The target is a putative endonuclease from Alphaproteobacteria.

Target sequence: MRGGWVYIMTNRPNGTLYTGVTSNIGRRAYEHREGLVEGFTKRYGLKRLVYMEFYERITDAIQRESNMKHWPRAWKAQLIVNYNPGWVDLFETLNQ

Starting nanobody, numbered sequentially along the chain: QVQLVESGGGMVQPGGSLRLSCAASGFTFDEYGSSWVRRAPGKGPEWVSYINSDGDIELYADSVKGRFTISRDNAKNTLYLQMNSLKPEDTALYYCARGPTFGPAQGYWGQGTQVTVSS

Computed backbone of the complex, before any changes:
Amino acid sequence: MRGGWVYIMTNRPNGTLYTGVTSNIGRRAYEHREGLVEGFTKRYGLKRLVYMEFYERITDAIQRESNMKHWPRAWKAQLIVNYNPGWVDLFETLNQ
Amino acid sequence: QVQLVESGGGMVQPGGSLRLSCAASGFTFDEYGSSWVRRAPGKGPEWVSYINSDGDIELYADSVKGRFTISRDNAKNTLYLQMNSLKPEDTALYYCARGPTFGPAQGYWGQGTQVTVSS
């Protein structure tokens, strides 16, 4: 079973949030950034990757993402602030 | 109110194909992953397949891998299951569900659509 990433996209610091899960964070962040994914992130222009979390088993990532989608917004915002206080776009870090 | 309505079931001979649909309403479909689950006669629920909210992850039970394909159309709020190379053991009532259902089922299930594979 391959690993997976839970991630959060936004449009601006403390902006609208989208929580997702993917097996390929680099490709998926790029796709969101370029508006290539139909749905919520394209509809609201959510192009900035502000949080990412890796799991060695993709089913754990899927469960985490499902749990996080039930969180109050404030909990997701706090998670981002703890990890990425500047709300900077993390896409550049994916060139490793 | 969350609503999931399955359709597309029927009777087919072994080796045949069917495409199931699940129409979703009452929630923001494109924010959730979705699953297919089946219940064979006299058996408990068996997870079949999962697709995440934007469709870039697809997972399958070993028993259907290579024969079934899950997909979704978020613009139409619809989940699909293409079932090829059907076998008698695929006979079951098929349900769609919101979210992952890898363990004991939680959340909403539809009423199901019957698939019968017999010679």
């Amino acid at each position: 079973m391959r690993g997976g990433w839970v991630y959060i996209m936004t449009n601006r610091p403390n902006g609208t949030l989208y929580t997702g899960v993917t097996s390929n964070i680099g490709r998926r962040a790029y796709e969101h950034r370029e508006g290539l994914v139909e749905g919520f992130t394209k509809r609201y222009g959510l192009k900035r990757l502000v949080y990412m979390e890796f799991y060695e088993r993709i089913t754990d990532a899927i469960q985490r993402e499902s749990n996080m989608k039930h969180w109050p917004r404030a909990w997701k915002a706090q998670l981002i602030v703890n990890y990425n206080p500047g709300w900077v776009d993390l896409f550049e870090t994916l060139n490793q | 109110q969350v609503q999931l309505v399955e359709s597309g079931g029927g009777m087919v001979q072994p080796g045949g194909s069917l495409r199931l649909s699940c129409a979703a309403s009452g929630f923001t479909f494109d924010e959730y992953g979705s699953s297919w689950v089946r219940r064979a006669p006299g058996k408990g629920p068996e997870w079949v397949s999962y697709i995440n909210s934007d469709g870039d992850i697809e997972l399958y039970a070993d028993s259907v891998k290579g024969r079934f394909t899950i997909s979704r159309d978020n613009a139409k709020n619809t989940l699909y299951l293409q079932m090829n190379s059907l076998k008698p053991e695929d006979t079951a009532l098929y349900y769609c569900a919101r979210g992952p259902t890898f363990g004991p089922a939680q959340g909403y299930w539809g009423q199901g659509t019957q698939v019968t594979v017999s010679s």

All structures and binding effects described here are computed, and none has been measured.

## Trial 1: Y50W and F102I

Y50W with F102I is predicted to be strongly deleterious relative to the starting design, the first reference. Originally, Tyr50 in CDR2 rests against target Ile62, while Phe102 in CDR3 covers target Thr59 and Ile62. The variant has no reliable docked position. Reshaping both side chains may spoil the hydrophobic fit, but their effects cannot be separated.

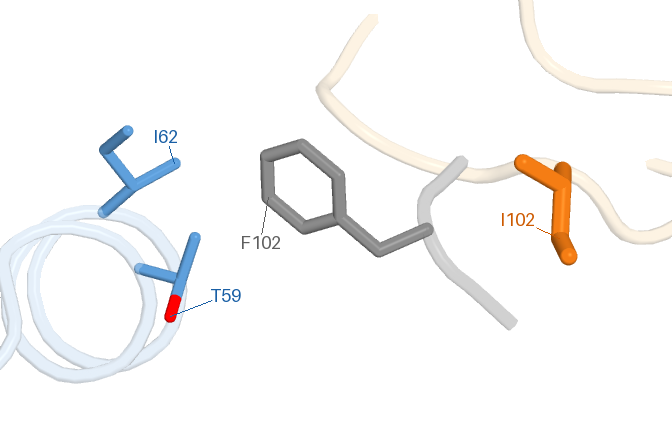
F102I overlaid on the reference pose near target Thr59 and Ile62, with the old side chain gray, the new one orange and target residues blue. Throughout, dashed lines are the polar contacts of just the one model drawn; the discussion ignores those that don't recur across predictions.

## Trial 2: L59R

With L59R in CDR2, predicted binding is much weaker. Leu59 only grazes target Ile58, Thr59 and Ile62, yet the arginine variant cannot be placed with confidence. A long, charged side chain is probably hard to accommodate beside this largely nonpolar patch.

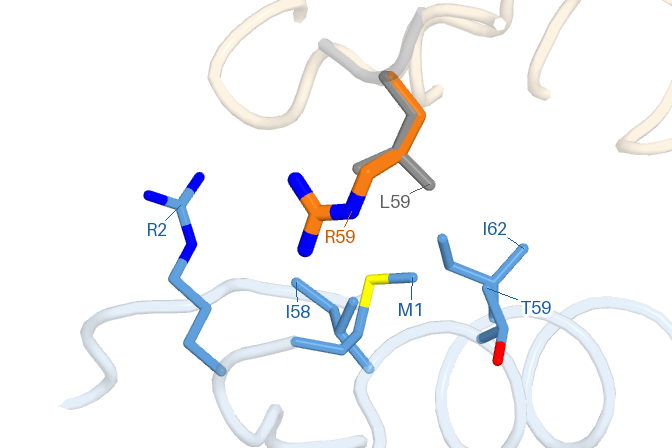
L59R overlaid on the reference pose, near target Ile58, Thr59 and Ile62.

## Trial 3: D30M

D30M in CDR1 is predicted to be neutral, so the reference stands. Aspartate forms a salt bridge with target Arg43 and a hydrogen bond to the backbone of target Phe40. Methionine instead lies against target Gly39, Phe40 and Arg43, and this packing apparently compensates for the lost polar interactions.

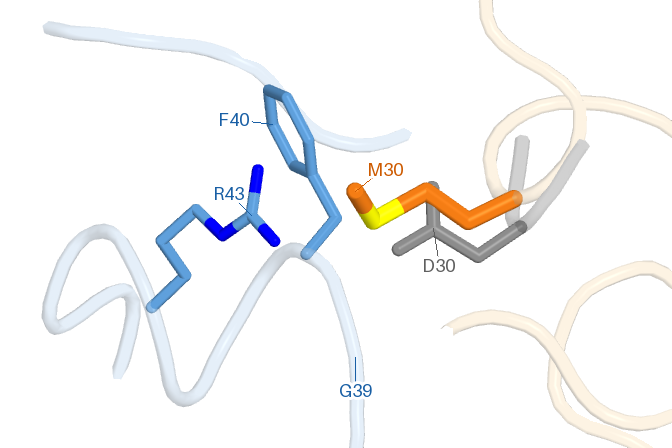
D30M beside target Gly39, Phe40 and Arg43.

## Trial 4: D54K and I57T

Together, D54K and I57T in CDR2 are expected to reduce affinity sharply. Asp54 pairs with target Arg28 and hydrogen-bonds to target Tyr7, while Ile57 nestles against target Val21, Thr22 and Ile58. No dependable complex emerges for the variant. Lysine could repel the arginine, and threonine offers less nonpolar surface, so either may contribute.

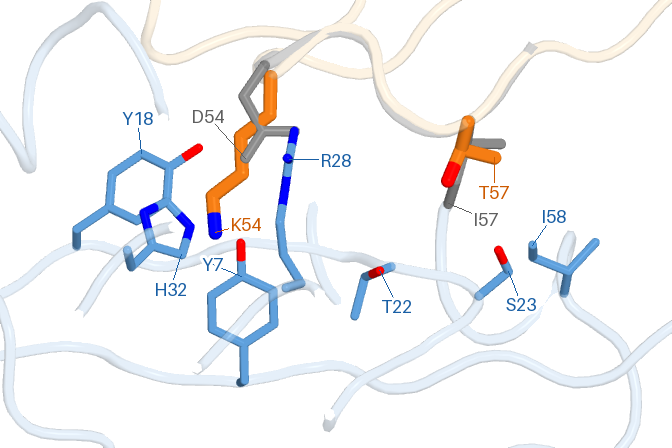
D54K and I57T overlaid on the reference pose, near target Tyr7, Thr22, Arg28 and Ile58.

## Trial 5: E31D and A105T

E31D in CDR1 with A105T in CDR3 is predicted to be harmless but is not carried forward. Glu31 touches target Phe40 and makes a backbone hydrogen bond with target Lys69, whereas the shorter aspartate only brushes target Lys69 and His70. Neither residue at position 105 makes lasting contact. Binder Tyr32 gains packing against target His70, perhaps offsetting losses that include binder Ser53's bond to target Tyr18.

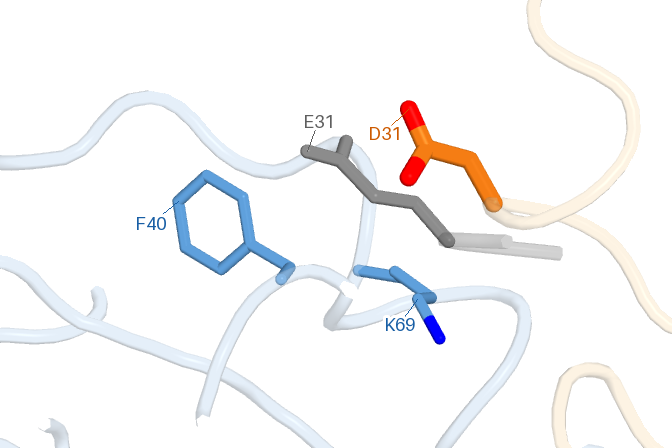
E31D near target Phe40 and Lys69.

## Trial 6: Y32W and P100R

Combining Y32W in CDR1 with P100R in CDR3 is computed to be highly unfavorable. Tyr32 scarcely reaches target Lys69, while Pro100 fits against target Ile62 and Ser66. The variant's placement is uncertain. Arginine may be too large for the proline's site, although the tryptophan could also be responsible.

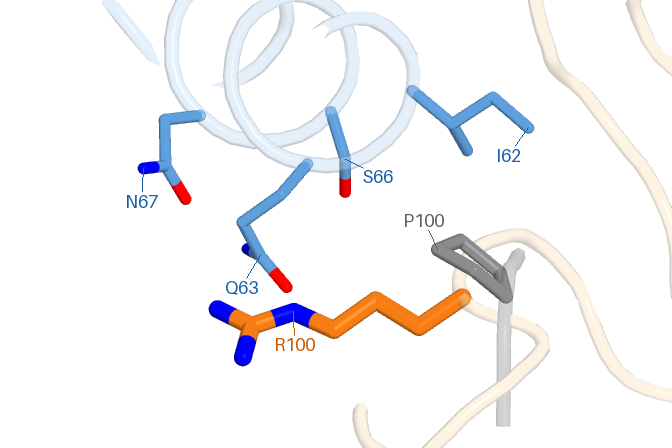
P100R near target Ile62, Gln63, Ser66 and Asn67.

## Trial 7: Y50F and G55L

Predicted binding is essentially unchanged by Y50F and G55L in CDR2, and neither is kept. Phenylalanine preserves the contact with target Ile62, suggesting that the tyrosine hydroxyl is dispensable. Position 55 has no persistent contact as glycine or leucine. Nearby, binder Asp54 trades packing against target Val37 for a hydrogen bond to target Tyr18.

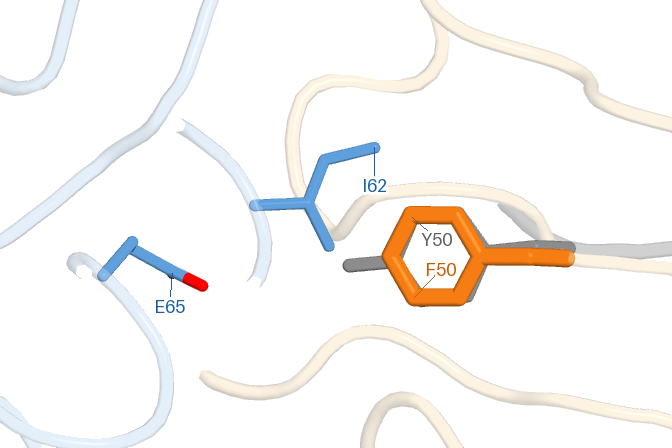
Y50F beside target Ile62 and Glu65.

## Trial 8: E31Y and L59I

E31Y with L59I is predicted to be beneficial, and this variant becomes the reference. Tyr31 retains the backbone hydrogen bond with target Lys69 and extends its packing from target Phe40 to Tyr18 and Lys69. Binder Thr28 and Asp30 also settle against target Phe40, while Ile59 remains peripheral, like the leucine. An added ring among aromatic neighbors is the likelier explanation, though neither substitution is tested alone.

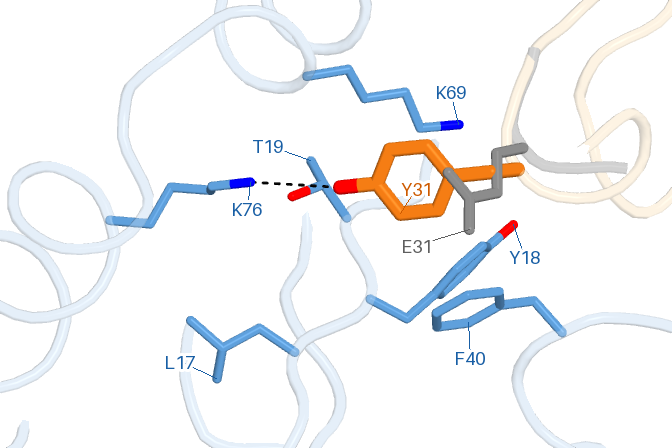
E31Y among target Tyr18, Phe40 and Lys69.

## Trial 9: D30W and D56H

D30W in CDR1 plus D56H in CDR2 is predicted to be very harmful. In the reference, Asp30 pairs with target Arg43, and Asp56 pairs with target Arg27 and Arg28 while hydrogen-bonding to target Thr22. The variant lacks a convincing binding mode. Since methionine is tolerated at position 30, tryptophan's bulk or the loss of Asp56 is a more plausible cause than removing Asp30's charge.

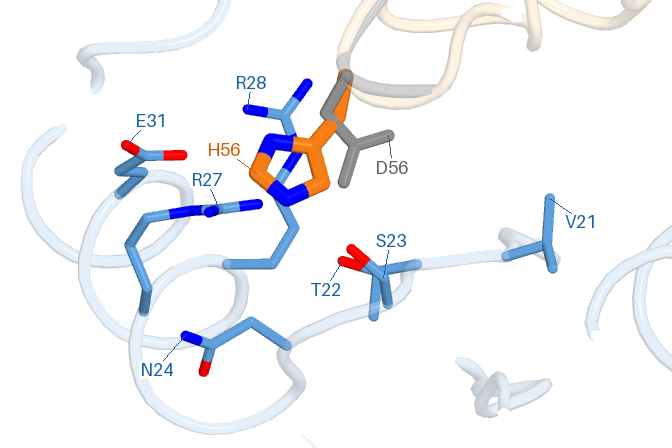
D56H overlaid on the reference pose, near target Thr22, Arg27 and Arg28.

## Trial 10: Y50M

On its own, Y50M is expected to reduce affinity greatly. The ring that meets target Ile62 is gone, and the binder no longer docks reliably. Given the tolerance for phenylalanine, this site seems to need a flat, rigid ring that flexible methionine cannot mimic.

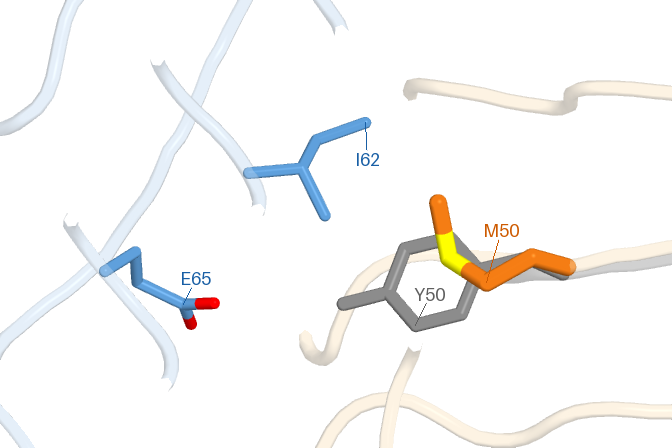
Y50M beside target Ile62 and Glu65.

## Trial 11: T28D

T28D in CDR1 is expected to enhance affinity and joins the reference. Threonine leans on target Phe40, whereas aspartate forms a salt bridge with target Arg43, already the partner of binder Asp30. The added attraction probably explains the gain, despite a lost backbone hydrogen bond between binder Asp54 and target Arg28.

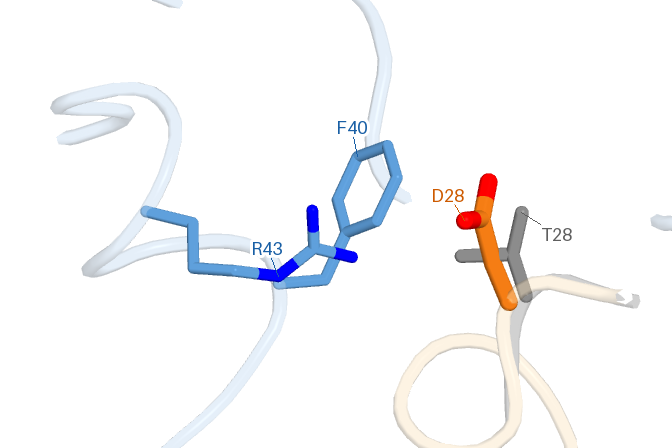
T28D near target Phe40 and Arg43.

## Trial 12: D28T and N52T

Predicted binding is weaker with D28T and N52T. Position 28 gives up target Arg43 and returns to target Phe40. In CDR2, Thr52 still touches target Val21 but lacks asparagine's hydrogen bond to its backbone. Binder Asp54 and framework Asn74 also lose bonds to target His32 and Glu38, respectively. Undoing the previous substitution could itself explain the decline, leaving the cost of N52T uncertain.

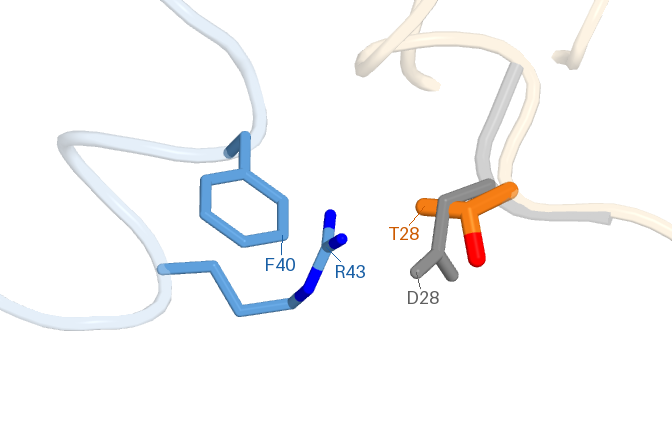
D28T near target Phe40 and Arg43.

## Trial 13: G33S and Q106D

G33S in CDR1 with Q106D in CDR3 is computed to be favorable, and both enter the reference. Ser33, like glycine, only skims target Lys69. Asp106 just reaches target His70, where glutamine has no stable contact, and binder Asp28 gains packing against target Phe40. These small shifts do not clearly explain the improvement.

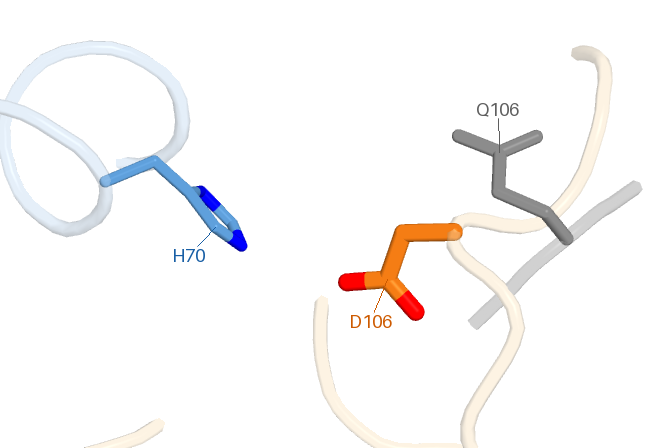
Q106D beside target His70.

## Trial 14: S53G and D56N

The CDR2 pair S53G and D56N is predicted to be severely deleterious. Ser53 hydrogen-bonds to target Tyr18 and Lys69, while Asp56 bonds to target Thr22 and pairs with target Arg28. The variant yields no trustworthy pose. Glycine removes the hydroxyl and asparagine removes the charge, either of which could undermine this polar network.

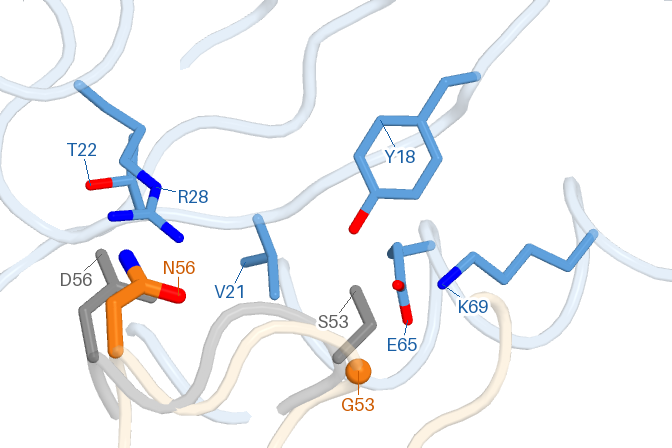
D56N and S53G near target Tyr18, Thr22, Arg28 and Lys69.

## Trial 15: D30E and P100E

With D30E and P100E, predicted binding is far weaker. Glu30 keeps the salt bridge to target Arg43 but loses the bond to target Phe40's backbone. Glu100 retains proline's packing partners and adds hydrogen bonds to target Gln63 and Ser66, while binder Ser53 loses its bond to target Lys69. Placing a charge beside target Ile62, loosening CDR3 or lengthening residue 30 may outweigh the new bonds.

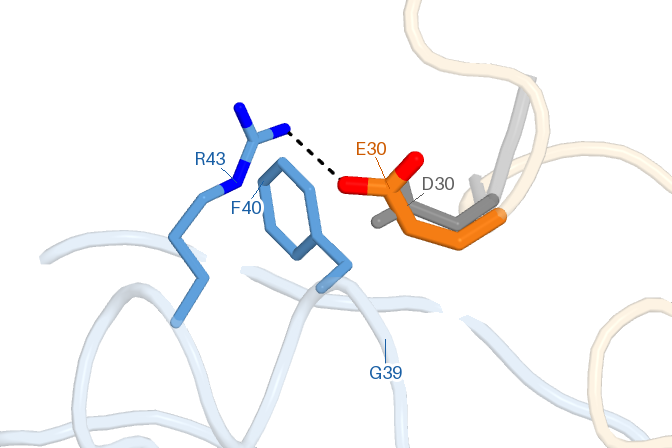
D30E beside target Gly39, Phe40 and Arg43.

## Trial 16: D54Y and D56Q

D54Y with D56Q is computed to be strongly unfavorable. Tyr54 packs more widely and bonds to target Phe40 and Thr41, but gives up aspartate's hydrogen bonds to target Tyr7, Tyr18 and His32. Gln56 hydrogen-bonds to target Thr22 and Arg28 without the salt bridge. Broader contact apparently cannot replace small acidic side chains beside this arginine.

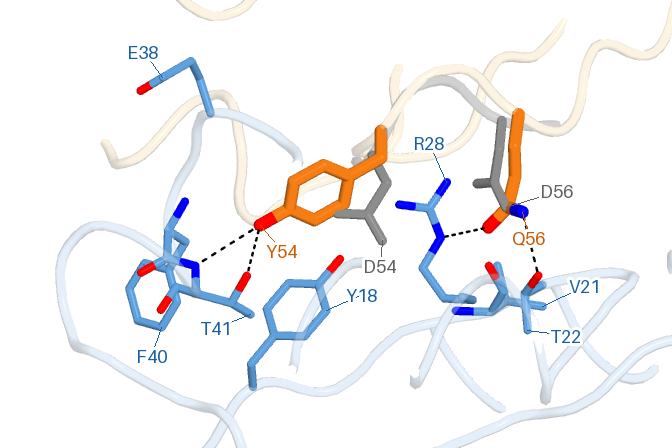
D54Y and D56Q among target Tyr18, Thr22, Arg28, Phe40 and Thr41.

## Trial 17: P100A

P100A is predicted to be harmful. Proline sits firmly against target Ile62 and Ser66, which alanine hardly reaches. The ring probably supplies both nonpolar contact and loop rigidity, consistent with the poor predictions for variants carrying arginine or glutamate here.

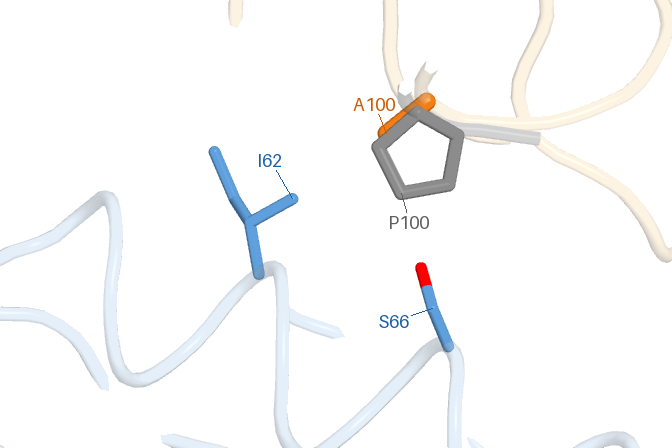
P100A beside target Ile62 and Ser66.

## What the predictions favor

The best design comes from trial 13 and carries T28D, E31Y, G33S, L59I and Q106D. Its predicted binding is far stronger than the starting design's, and its interface is modelled with confidence.

Final sequence: QVQLVESGGGMVQPGGSLRLSCAASGFDFDYYSSSWVRRAPGKGPEWVSYINSDGDIEIYADSVKGRFTISRDNAKNTLYLQMNSLKPEDTALYYCARGPTFGPADGYWGQGTQVTVSS

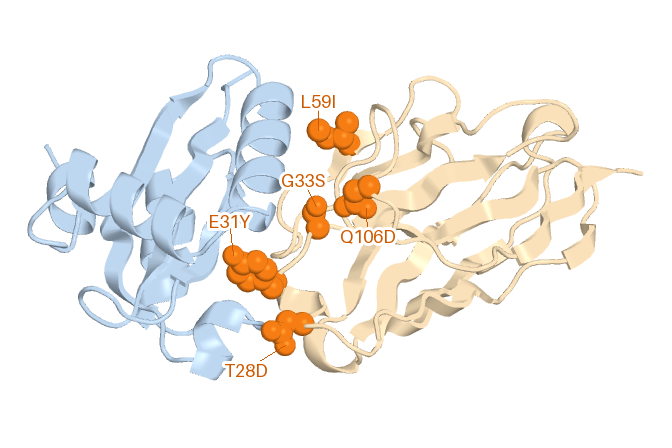
The final complex, with the target pale blue, the binder pale orange and side chains that differ from the start as orange spheres.

In CDR1, the predictions favor aspartate at position 28 facing target Arg43 and, probably, tyrosine at 31 against target Tyr18, Phe40 and Lys69. Position 30 accepts aspartate or methionine. In CDR2, they favor retaining the short polar residues Asn52, Ser53, Asp54 and Asp56 around target Tyr18, Val21 and Arg28, with binder Ile57 alongside, although this evidence comes from paired substitutions.

Around target Ile62, the preferred binder residues are tyrosine or phenylalanine at 50, leucine or isoleucine at 59, proline at 100 and, less certainly, phenylalanine at 102. Single substitutions argue against methionine at 50, arginine at 59 and alanine at 100. Paired ones caution against placing a charge at 100 or removing the acids at 54 and 56, even when the replacements make new contacts.